# Minibinder against the RMT2 domain-containing protein (Mesangiospermae)

Target, RMT2 domain-containing protein (possibly one domain of it): MHAALHDRSAAADLLLSAGAPSVMMAWEGPLMEAHARAVCSNGGRVLNVGFGMGMVDEAIQKYEGVTEHTIVEAHPEVYDRMMKSGWGEKKNVKVVFGRWQDVISQLGSFDGIFFDTYGEYYEDLREFHQHLPKLLKPGGIYSYFNGLCGGNAFFHVVYCQLVALELGNLGYSTQFIPLPVKECLAENIWEGVKHKYWQLDTYYLPVCQSALDSD

Starting minibinder, 90 residues: MSMEEDIDFILERIKRHEKRYDRSDEKFERLEELEDRLNSNGDGPDNDEIREEIEVLKPEIRKDYIEIQKKKAKLWKLIREATIKYKRER

Predicted complex (target, then binder):
């Protein structure tokens, strides 16, 4: 396993401090639009955990059916930048500063949830997923940034299956929508990045729904 | 609770297999480095030592590959068995 896959938060911090944000933003843009489309498909209350560079939240704002858009961000410098950019002033946006672990009890429930925090390991996903029964409304759509082991196709697929299996044990069915990303991975996108955290031609976008609500 | 135990067991085996892959990948990276040095050295004084290390690494990497394929097959079997068990118990 390449270290960059398990420490996406540290990679994001390094890129921000090194002044190479365009490289990371360029290849992930289409993915974040697809994630937003999935979690906004029912409108209503939508939660994003992890603002980062703000791409998924910009995409979420395009959906008029979203009546409340909640963003949880733990990183002080990211929070400062998002507030300076006016996110706190948007009519339907609620910004919650803190680690999701610390603020989760005050969030309520949502029609759509996206989970994308830096430094993600399987155990971090597993921990967040235990909260889905309380966070995700019946009929709601859950998705997460599927970045575990993006440098190795075999282990990536194994992790996808394990996440789907454990979500199934919690009552959620998971579909993986393949998105081709080969053309988004031009070699110059990695300039200034110490470790390539994604090397696969296809991104598997997870769409998770309650299995009991599919009547 | 047996499903959670199955998932924990599979996760631990994934992590062990990842470490085995990482160690093999390090050998492959070393091999590439040595081959690059050999191509750029011309008649360098270290070339015999470089060739000797290459000849040690190649069979080790081949052996790793075979073992990794066996572990992959076992891991897929565990995942399939857990998936079938999970569907039957729901």
């Amino acid at each position: 396993m390449h270290a960059a896959l398990h420490d996406r938060s540290a990679a994001a911090d390094l890129l921000l401090s090194a002044g190479a944000p365009s490289v990371m933003m360029a290849w992930e843009g289409p993915l974040m639009e697809a994630h937003a489309r999935a979690v906004c498909s029912n409108g209503g209350r939508v939660l994003n955990v992890g603002f980062g560079m703000g791409m998924v939240d910009e995409a979420i704002q395009k959906y008029e059916g979203v009546t409340e858009h909640t963003i949880v961000e733990a990183h002080p410098e990211v929070y400062d930048r998002m507030m300076k950019s006016g996110w706190g002033e948007k009519k339907n946006v609620k910004v919650v500063f803190g680690r999701w672990q610390d603020v989760i009890s005050q969030l309520g429930s949502f029609d759509g949830i996206f989970f994308d925090t830096y430094g993600e390991y399987y155990e971090d996903l597993r921990e967040f997923h235990q909260h889905l029964p309380k966070l995700l409304k019946p009929g709601g759509i859950y998705s997460y940034f599927n970045g575990l082991c993006g440098g190795n196709a075999f282990f990536h697929v194994v992790y996808c299956q394990l996440v789907a299996l454990e979500l199934g044990n919690l009552g959620y069915s998971t579909q993986f929508i393949p998105l081709p990303v080969k053309e988004c991975l031009a070699e110059n996108i990695w300039e200034g990045v110490k470790h390539k955290y994604w090397q696969l031609d296809t991104y598997y976008l997870p769409v998770c729904q309650s299995a009991l609500d599919s009547d | 609770m047996s499903m959670e135990e199955d998932i924990d067991f599979i996760l631990e085996r994934i992590k062990r297999h990842e470490k085995r892959y990482d160690r093999s990948d390090e050998k492959f990276e070393r091999l590439e480095e040595l081959e690059d040095r050999l191509n750029s050295n011309g008649d360098g004084p270290d070339n015999d030592e470089i060739r000797e290390e290459i000849e040690v690494l190649k069979p080790e990497i081949r052996k790793d590959y075979i073992e990794i394929q066996k572990k992959k097959a076992k891991l897929w079997k565990l995942i399939r068995e857990a998936t079938i068990k999970y569907k039957r118990e729901r």

## The site

The structures on this page, and every gain, loss or neutral result, were computed estimates; nothing was measured.

The binder laid two helices across a mostly helical face of the target. The centre of that face was greasy: Phe154, Phe155, Val157, Val158, Leu162 and Leu165, with Tyr122 and Tyr159 adding aromatic surface. Charged and polar groups lay around it, notably Glu123, Arg126, Gln161 and Glu166.

In the starting design, helix 1 of the binder placed Ile7, Ile10, Leu11 and Ile14 on the greasy centre, while its Asp8 and Lys15 formed salt bridges with the target's Arg126 and Glu123. Helix 2 added Lys72, Leu75, Trp76 and Ile79 around Phe154 and Val158, and Tyr86 near Leu165 and Gly168. Each mutant below was compared with the parent, meaning the best design at that point.

## I14F

The I14F mutation was expected to hurt badly, and the parent stayed as it was. Ile14, in helix 1, had packed against the target's Val158 and Tyr159. The mutant could not be placed on the target with confidence, so there were no new contacts to read. Phe is larger than Ile, and the extra bulk may not have been accommodated in this parent.

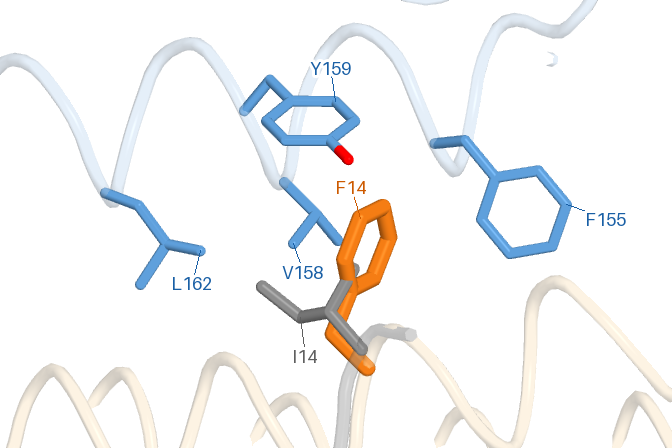
Close-up of I14F, with the old side chain gray, the new one orange and target residues Phe155, Val158, Tyr159 and Leu162 blue. Throughout, dashed lines are the polar contacts of just the one model drawn; the text follows the consensus of the predictions, so the two can differ.

## E4K, I79L and T83Q

These three mutations, made together, had a positive predicted effect, and all were carried into the parent. On helix 2, Ile79 had touched only Val158, whereas Leu79 also reached Gln161 and Leu162. Thr83 had made little more than a glancing contact with Leu165; Gln83 hydrogen-bonded to Gln161, a polar partner for a polar side chain. Lys4, on helix 1, came near Arg126, where two positive charges would not be expected to attract. The gain belonged to the set, since no single mutation was isolated.

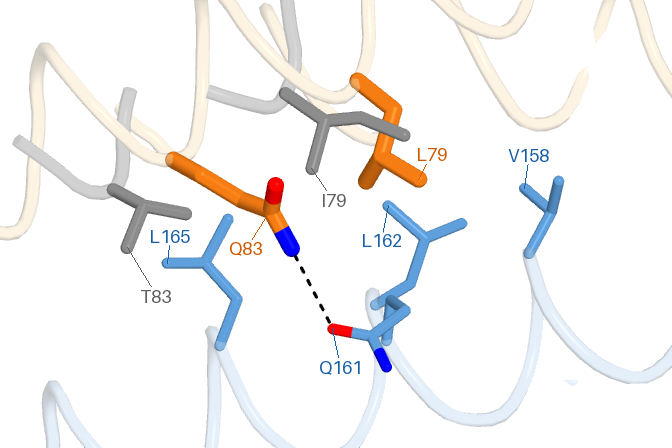
Close-up of I79L and T83Q, with target residues Val158, Gln161, Leu162 and Leu165.

## I14Y, D25S, E29Q and K72I

Together, these mutations were expected to hurt severely, so the parent was kept. Ile14 had packed on Phe155, Val158 and Tyr159, and Lys72 on Phe154, while Asp25 and Glu29 had no steady contact with the target. The mutant had no trustworthy predicted placement. Tyr14 brought both bulk and a polar hydroxyl to a greasy spot, which may have contributed, but the four changes could not be separated.

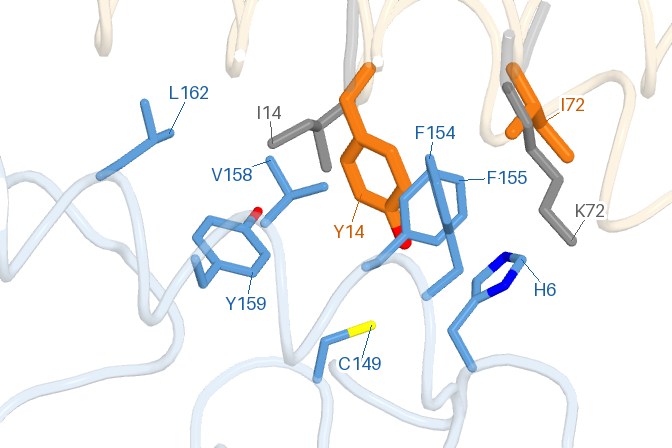
Close-up of I14Y and K72I, laid onto the earlier design's pose, with target residues His6, Cys149, Phe154, Phe155, Val158, Tyr159 and Leu162.

## L11F, D25P, K72G and L79I

The predicted effect of this group was negative, and none of it was kept. Phe11 held Leu11's contacts with Tyr122, Tyr159 and Leu162 and added Glu123. Helix 2 lost ground: Gly72 had no side chain to cover Phe154, and Ile79 kept Val158 but gave up Gln161 and Leu162. Pro25 touched nothing on the target, though proline can disturb a helix. The lost helix 2 contacts may explain part of the result, but the mutations were not tested apart here.

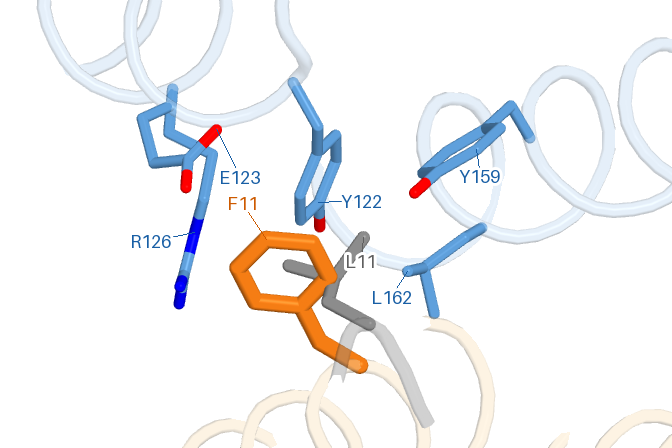
Close-up of L11F, with target residues Tyr122, Glu123, Arg126, Tyr159 and Leu162.

## L79A

On its own, L79A was expected to hurt, and the parent was unchanged. Leu79 had covered Val158, Gln161 and Leu162. Ala79 only grazed the first two and lost the third, and the neighbouring hydrogen bond from Gln83 to Gln161 disappeared as well. The likely reason is size: Ala is too small to fill the space Leu had occupied.

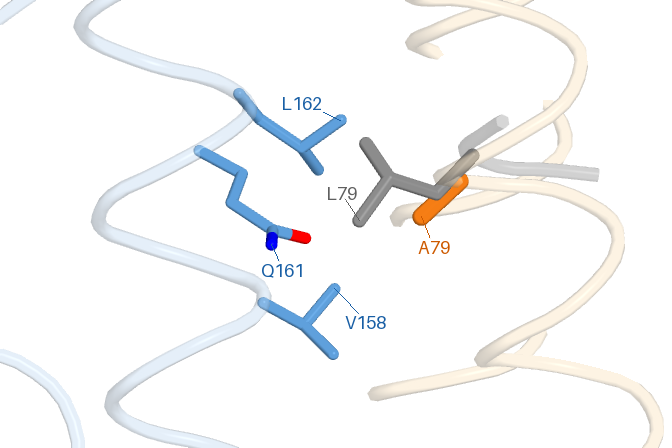
Close-up of L79A, with target residues Val158, Gln161 and Leu162.

## F28Q

No real change was predicted for F28Q, and the parent stood. Position 28, towards the far end of helix 1, had no steady target contact with either side chain. Small contacts appeared elsewhere, from Glu18 to Met1 and from Gln83 to Leu165, without a predicted benefit. A neutral result is plausible for a residue that does not take part in the interface.

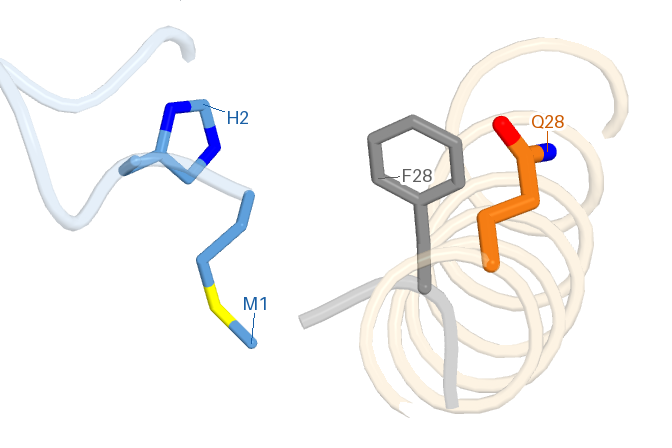
Close-up of F28Q, with target residues Met1 and His2.

## Q83K

The predicted effect of Q83K was negative, so Gln83 was retained. Both side chains hydrogen-bonded to the target's Gln161. Lys is longer and carries a positive charge, but the listed contacts did not show why it should be worse.

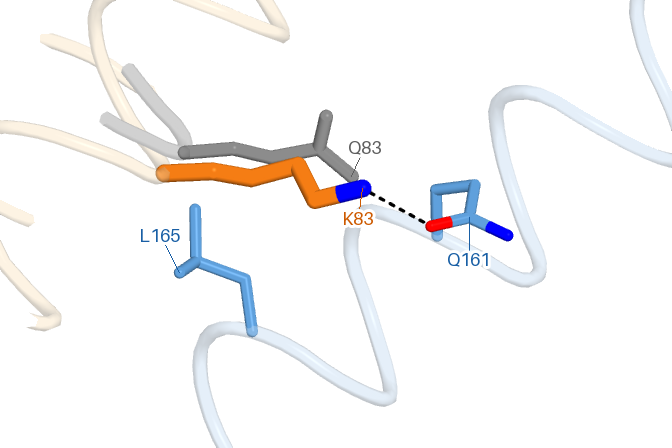
Close-up of Q83K, with target residues Gln161 and Leu165.

## E18F

E18F was expected to help, and it became part of the parent. Glu18, on helix 1, had packed against Phe155. Phe18 kept that contact and added Cys149, although Ile14 lost its contact with Val158. An aromatic side chain probably suited Phe155 better than a charged one did.

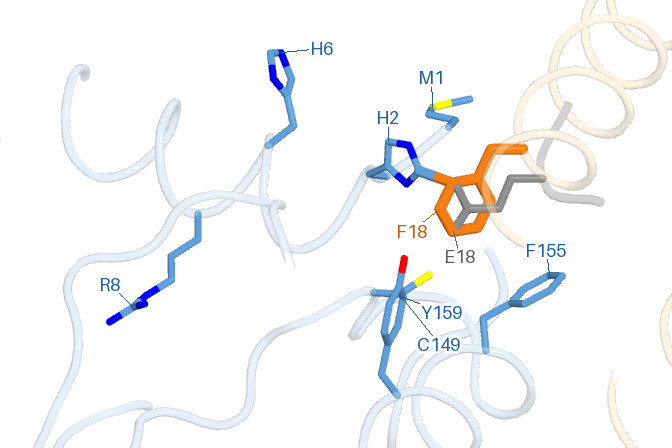
Close-up of E18F, with target residues Met1, His2, His6, Arg8, Cys149, Phe155 and Tyr159.

## L11Y

Tested alone, L11Y was expected to hurt, and Leu11 stayed. This happened despite a longer list of contacts: Tyr11 kept Tyr122, Tyr159 and Leu162, added Arg126, and hydrogen-bonded to Glu123 and to the backbone of Tyr122. Nearby, Met3 lost Leu165 and Glu166, and Ile7 lost Tyr122. The contacts did not settle why the balance was unfavourable.

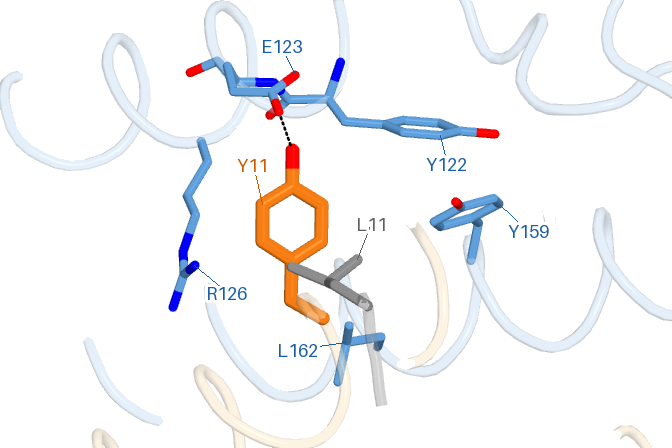
Close-up of L11Y, with target residues Tyr122, Glu123, Arg126, Tyr159 and Leu162.

## K72N

K72N was predicted to be neutral, and the parent kept Lys72. Both Lys72 and Asn72 packed against Phe154 from helix 2. Keeping that contact may be why the loss of a positive charge made so little difference.

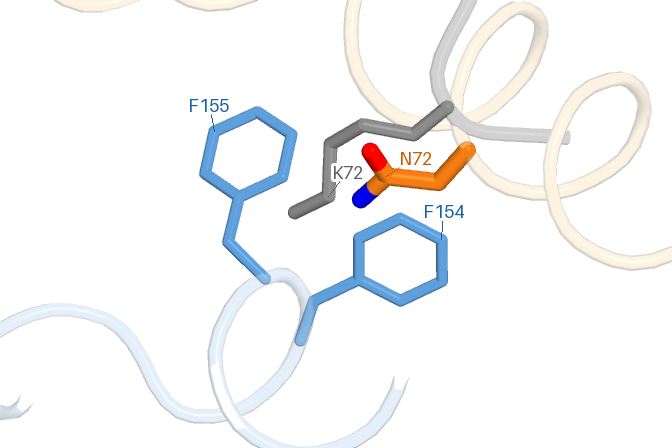
Close-up of K72N, with target residues Phe154 and Phe155.

## D8H

This single mutation was expected to hurt greatly, and Asp8 was kept. Asp8 had formed a salt bridge with the target's Arg126; His8 hardly met that residue. The probable cause is the loss of a negative charge opposite a positive one.

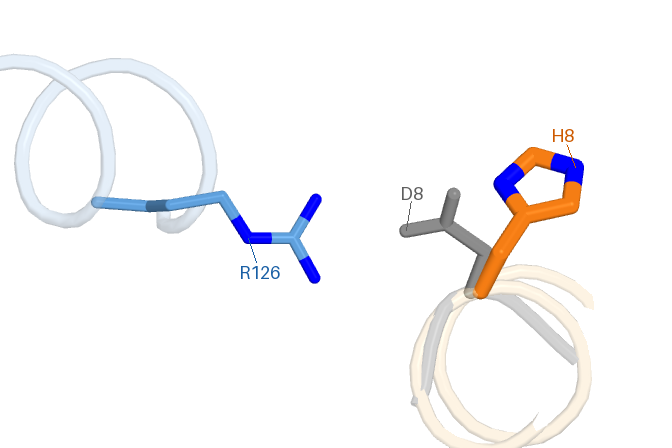
Close-up of D8H, with target residue Arg126.

## K4D, D8E, I10F and R90Q

The predicted effect of this set was strongly negative, and all four mutations were dropped. In the parent, Lys4 lay near Arg126, Asp8 was paired with it, Ile10 packed on Leu162, and Arg90 hydrogen-bonded to the backbone of Gly168. The mutant had no reliable placement, so its contacts could not be compared. D8E preserved the negative charge, so loss of charge at position 8 could not be the explanation, and the culprit remained unknown.

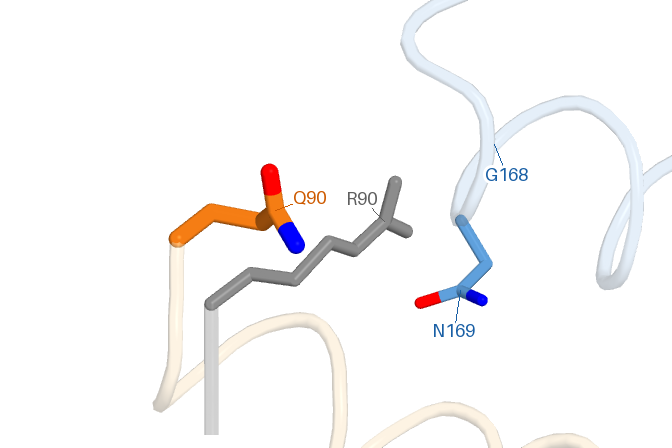
Close-up of R90Q, with target residues Gly168 and Asn169.

## D8Q, I14M, D25Y and E29D

As a group, these were expected to hurt, and the parent did not change. Gln8 hydrogen-bonded to Glu123 and Arg126 but could not replace the salt bridge. Met14 held Phe155 and Tyr159 and gained Val158. Tyr25 made only slight contact with His2, and Asp29 none with the target. Losing the charge at position 8 may have outweighed the rest, though the group did not prove it.

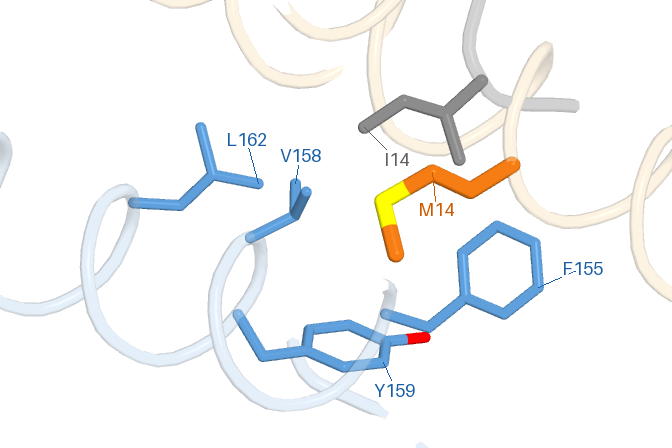
Close-up of I14M, with target residues Phe155, Val158, Tyr159 and Leu162.

## D8N, D22E and L79A

This trio was expected to hurt severely, and the parent remained. Asn8 exchanged the salt bridge with Arg126 for a hydrogen bond, Ala79 lost most of Leu79's packing, and position 22 had no steady target contact before or after. L79A had already been unfavourable alone; losing the charge at position 8 may have added to the damage.

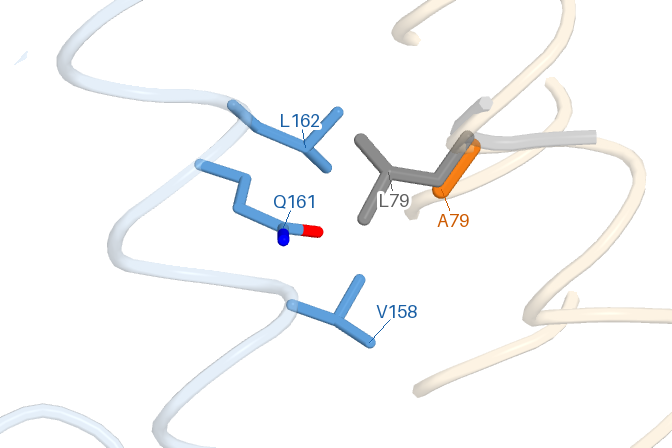
Close-up of L79A in the mutant with D8N and D22E, with target residues Val158, Gln161 and Leu162.

## L11N

L11N had a negative predicted effect, so Leu11 stayed in place. Asn11 still packed on Tyr122 and hydrogen-bonded to Glu123 and Tyr159, but it lost Leu162. A short polar side chain was probably a poor substitute for Leu beside that greasy residue.

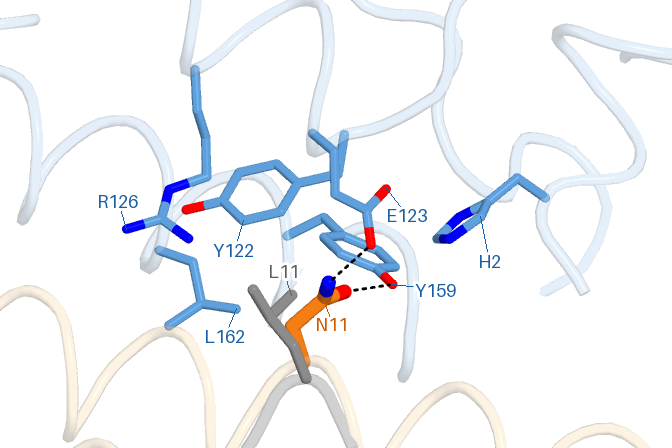
Close-up of L11N, with target residues His2, Tyr122, Glu123, Arg126, Tyr159 and Leu162.

## L11Y, H17L, L75I and Y86L

Made together, these mutations were expected to help, and all four joined the parent. Tyr11 packed around Tyr122, Glu123, Tyr159 and Leu162 and hydrogen-bonded to Glu123. Leu17 covered Phe154 as well as Phe155, Ile75 exchanged Phe155 for Val158, and Leu86 packed on Leu165 and Gly168, where Tyr86 had made only slight contact. Since L11Y alone had been unfavourable in the same parent, the gain depended on at least one of its partners. More greasy surface at positions 17 and 86 is a plausible contributor.

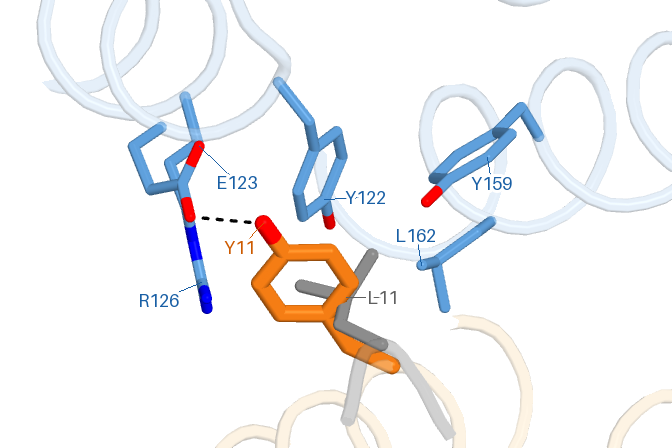
Close-up of L11Y in the mutant with H17L, L75I and Y86L, with target residues Tyr122, Glu123, Arg126, Tyr159 and Leu162.

## E35D

E35D was predicted to make no real difference, and Glu35 was kept. Neither side chain had a steady contact with the target, and both are negatively charged, which fits a neutral result.

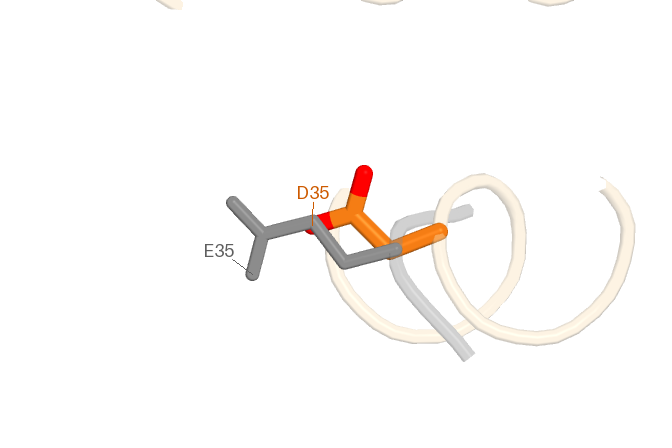
Close-up of E35D, where no target residue lies close enough to be drawn.

## I14F, R20K and I75L

The combined predicted effect was neutral, and the parent was retained. Phe14 kept Phe155, Val158 and Tyr159 and added Cys149, while Leu75 kept Val158 but lost Phe154. Position 20 had no steady target contact. Phe14 was therefore tolerated in this company, unlike in the starting design, but the contacts did not show which difference made room for it.

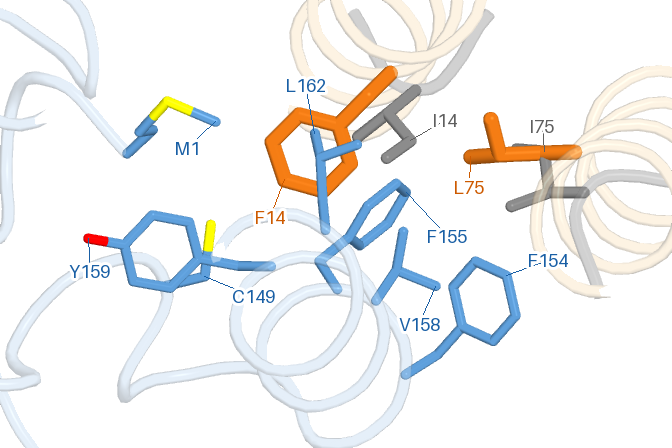
Close-up of I14F and I75L, with target residues Met1, Cys149, Phe154, Phe155, Val158, Tyr159 and Leu162.

## The final design

The best design was the parent left standing after I14F, R20K and I75L. It carried E4K, L11Y, H17L, E18F, L75I, I79L, T83Q and Y86L, and was predicted to be far better than the start.

Final minibinder: MSMKEDIDFIYERIKRLFKRYDRSDEKFERLEELEDRLNSNGDGPDNDEIREEIEVLKPEIRKDYIEIQKKKAKIWKLLREAQIKLKRER

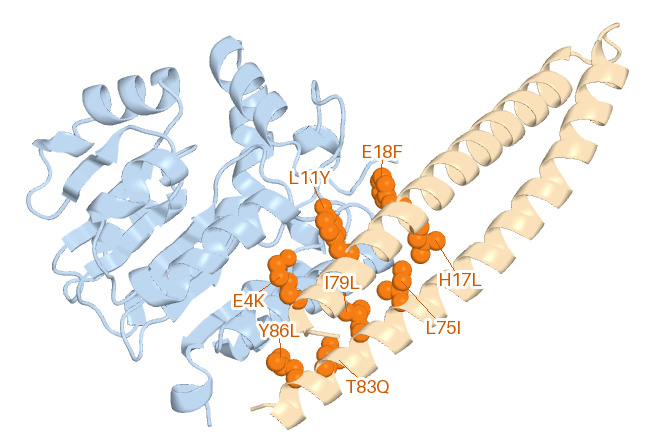
The whole final complex, with the target pale blue, the binder pale orange and the side chains that differ from the start shown as orange spheres.

## What this target wants from a binder

The predictions favor a greasy stripe along both binder helices. On helix 1, Ile7, Ile10 and Ile14 served the area around Leu162 and Val158, and Leu17 and Phe18 covered the target's Phe154 and Phe155. Ile was the safest choice at position 14: Tyr and Met appeared only in unfavourable groups, and Phe ranged from very harmful to neutral depending on its surroundings.

On helix 2, position 79 favored Leu, which reached Val158, Gln161 and Leu162; Ala was too small. Trp76 and Ile75 covered Phe154 and Val158, and Leu86 met Leu165, though the benefits of I75 and L86 were never isolated. Position 72 tolerated Lys or Asn.

Polar groups had narrower roles. Asp8 opposite Arg126 was the clearest: His was very harmful alone, and Gln, Asn and Glu appeared only in losing groups. Gln83 suited Gln161 better than Lys did. Position 11 depended on context, with Tyr favored only alongside other changes and Asn unfavorable alone.

The main things to avoid are removing the negative charge at position 8, shrinking the side chain at position 79, and judging a mutation by its number of contacts alone. Changes at positions 28 and 35, away from the interface, were predicted to matter little.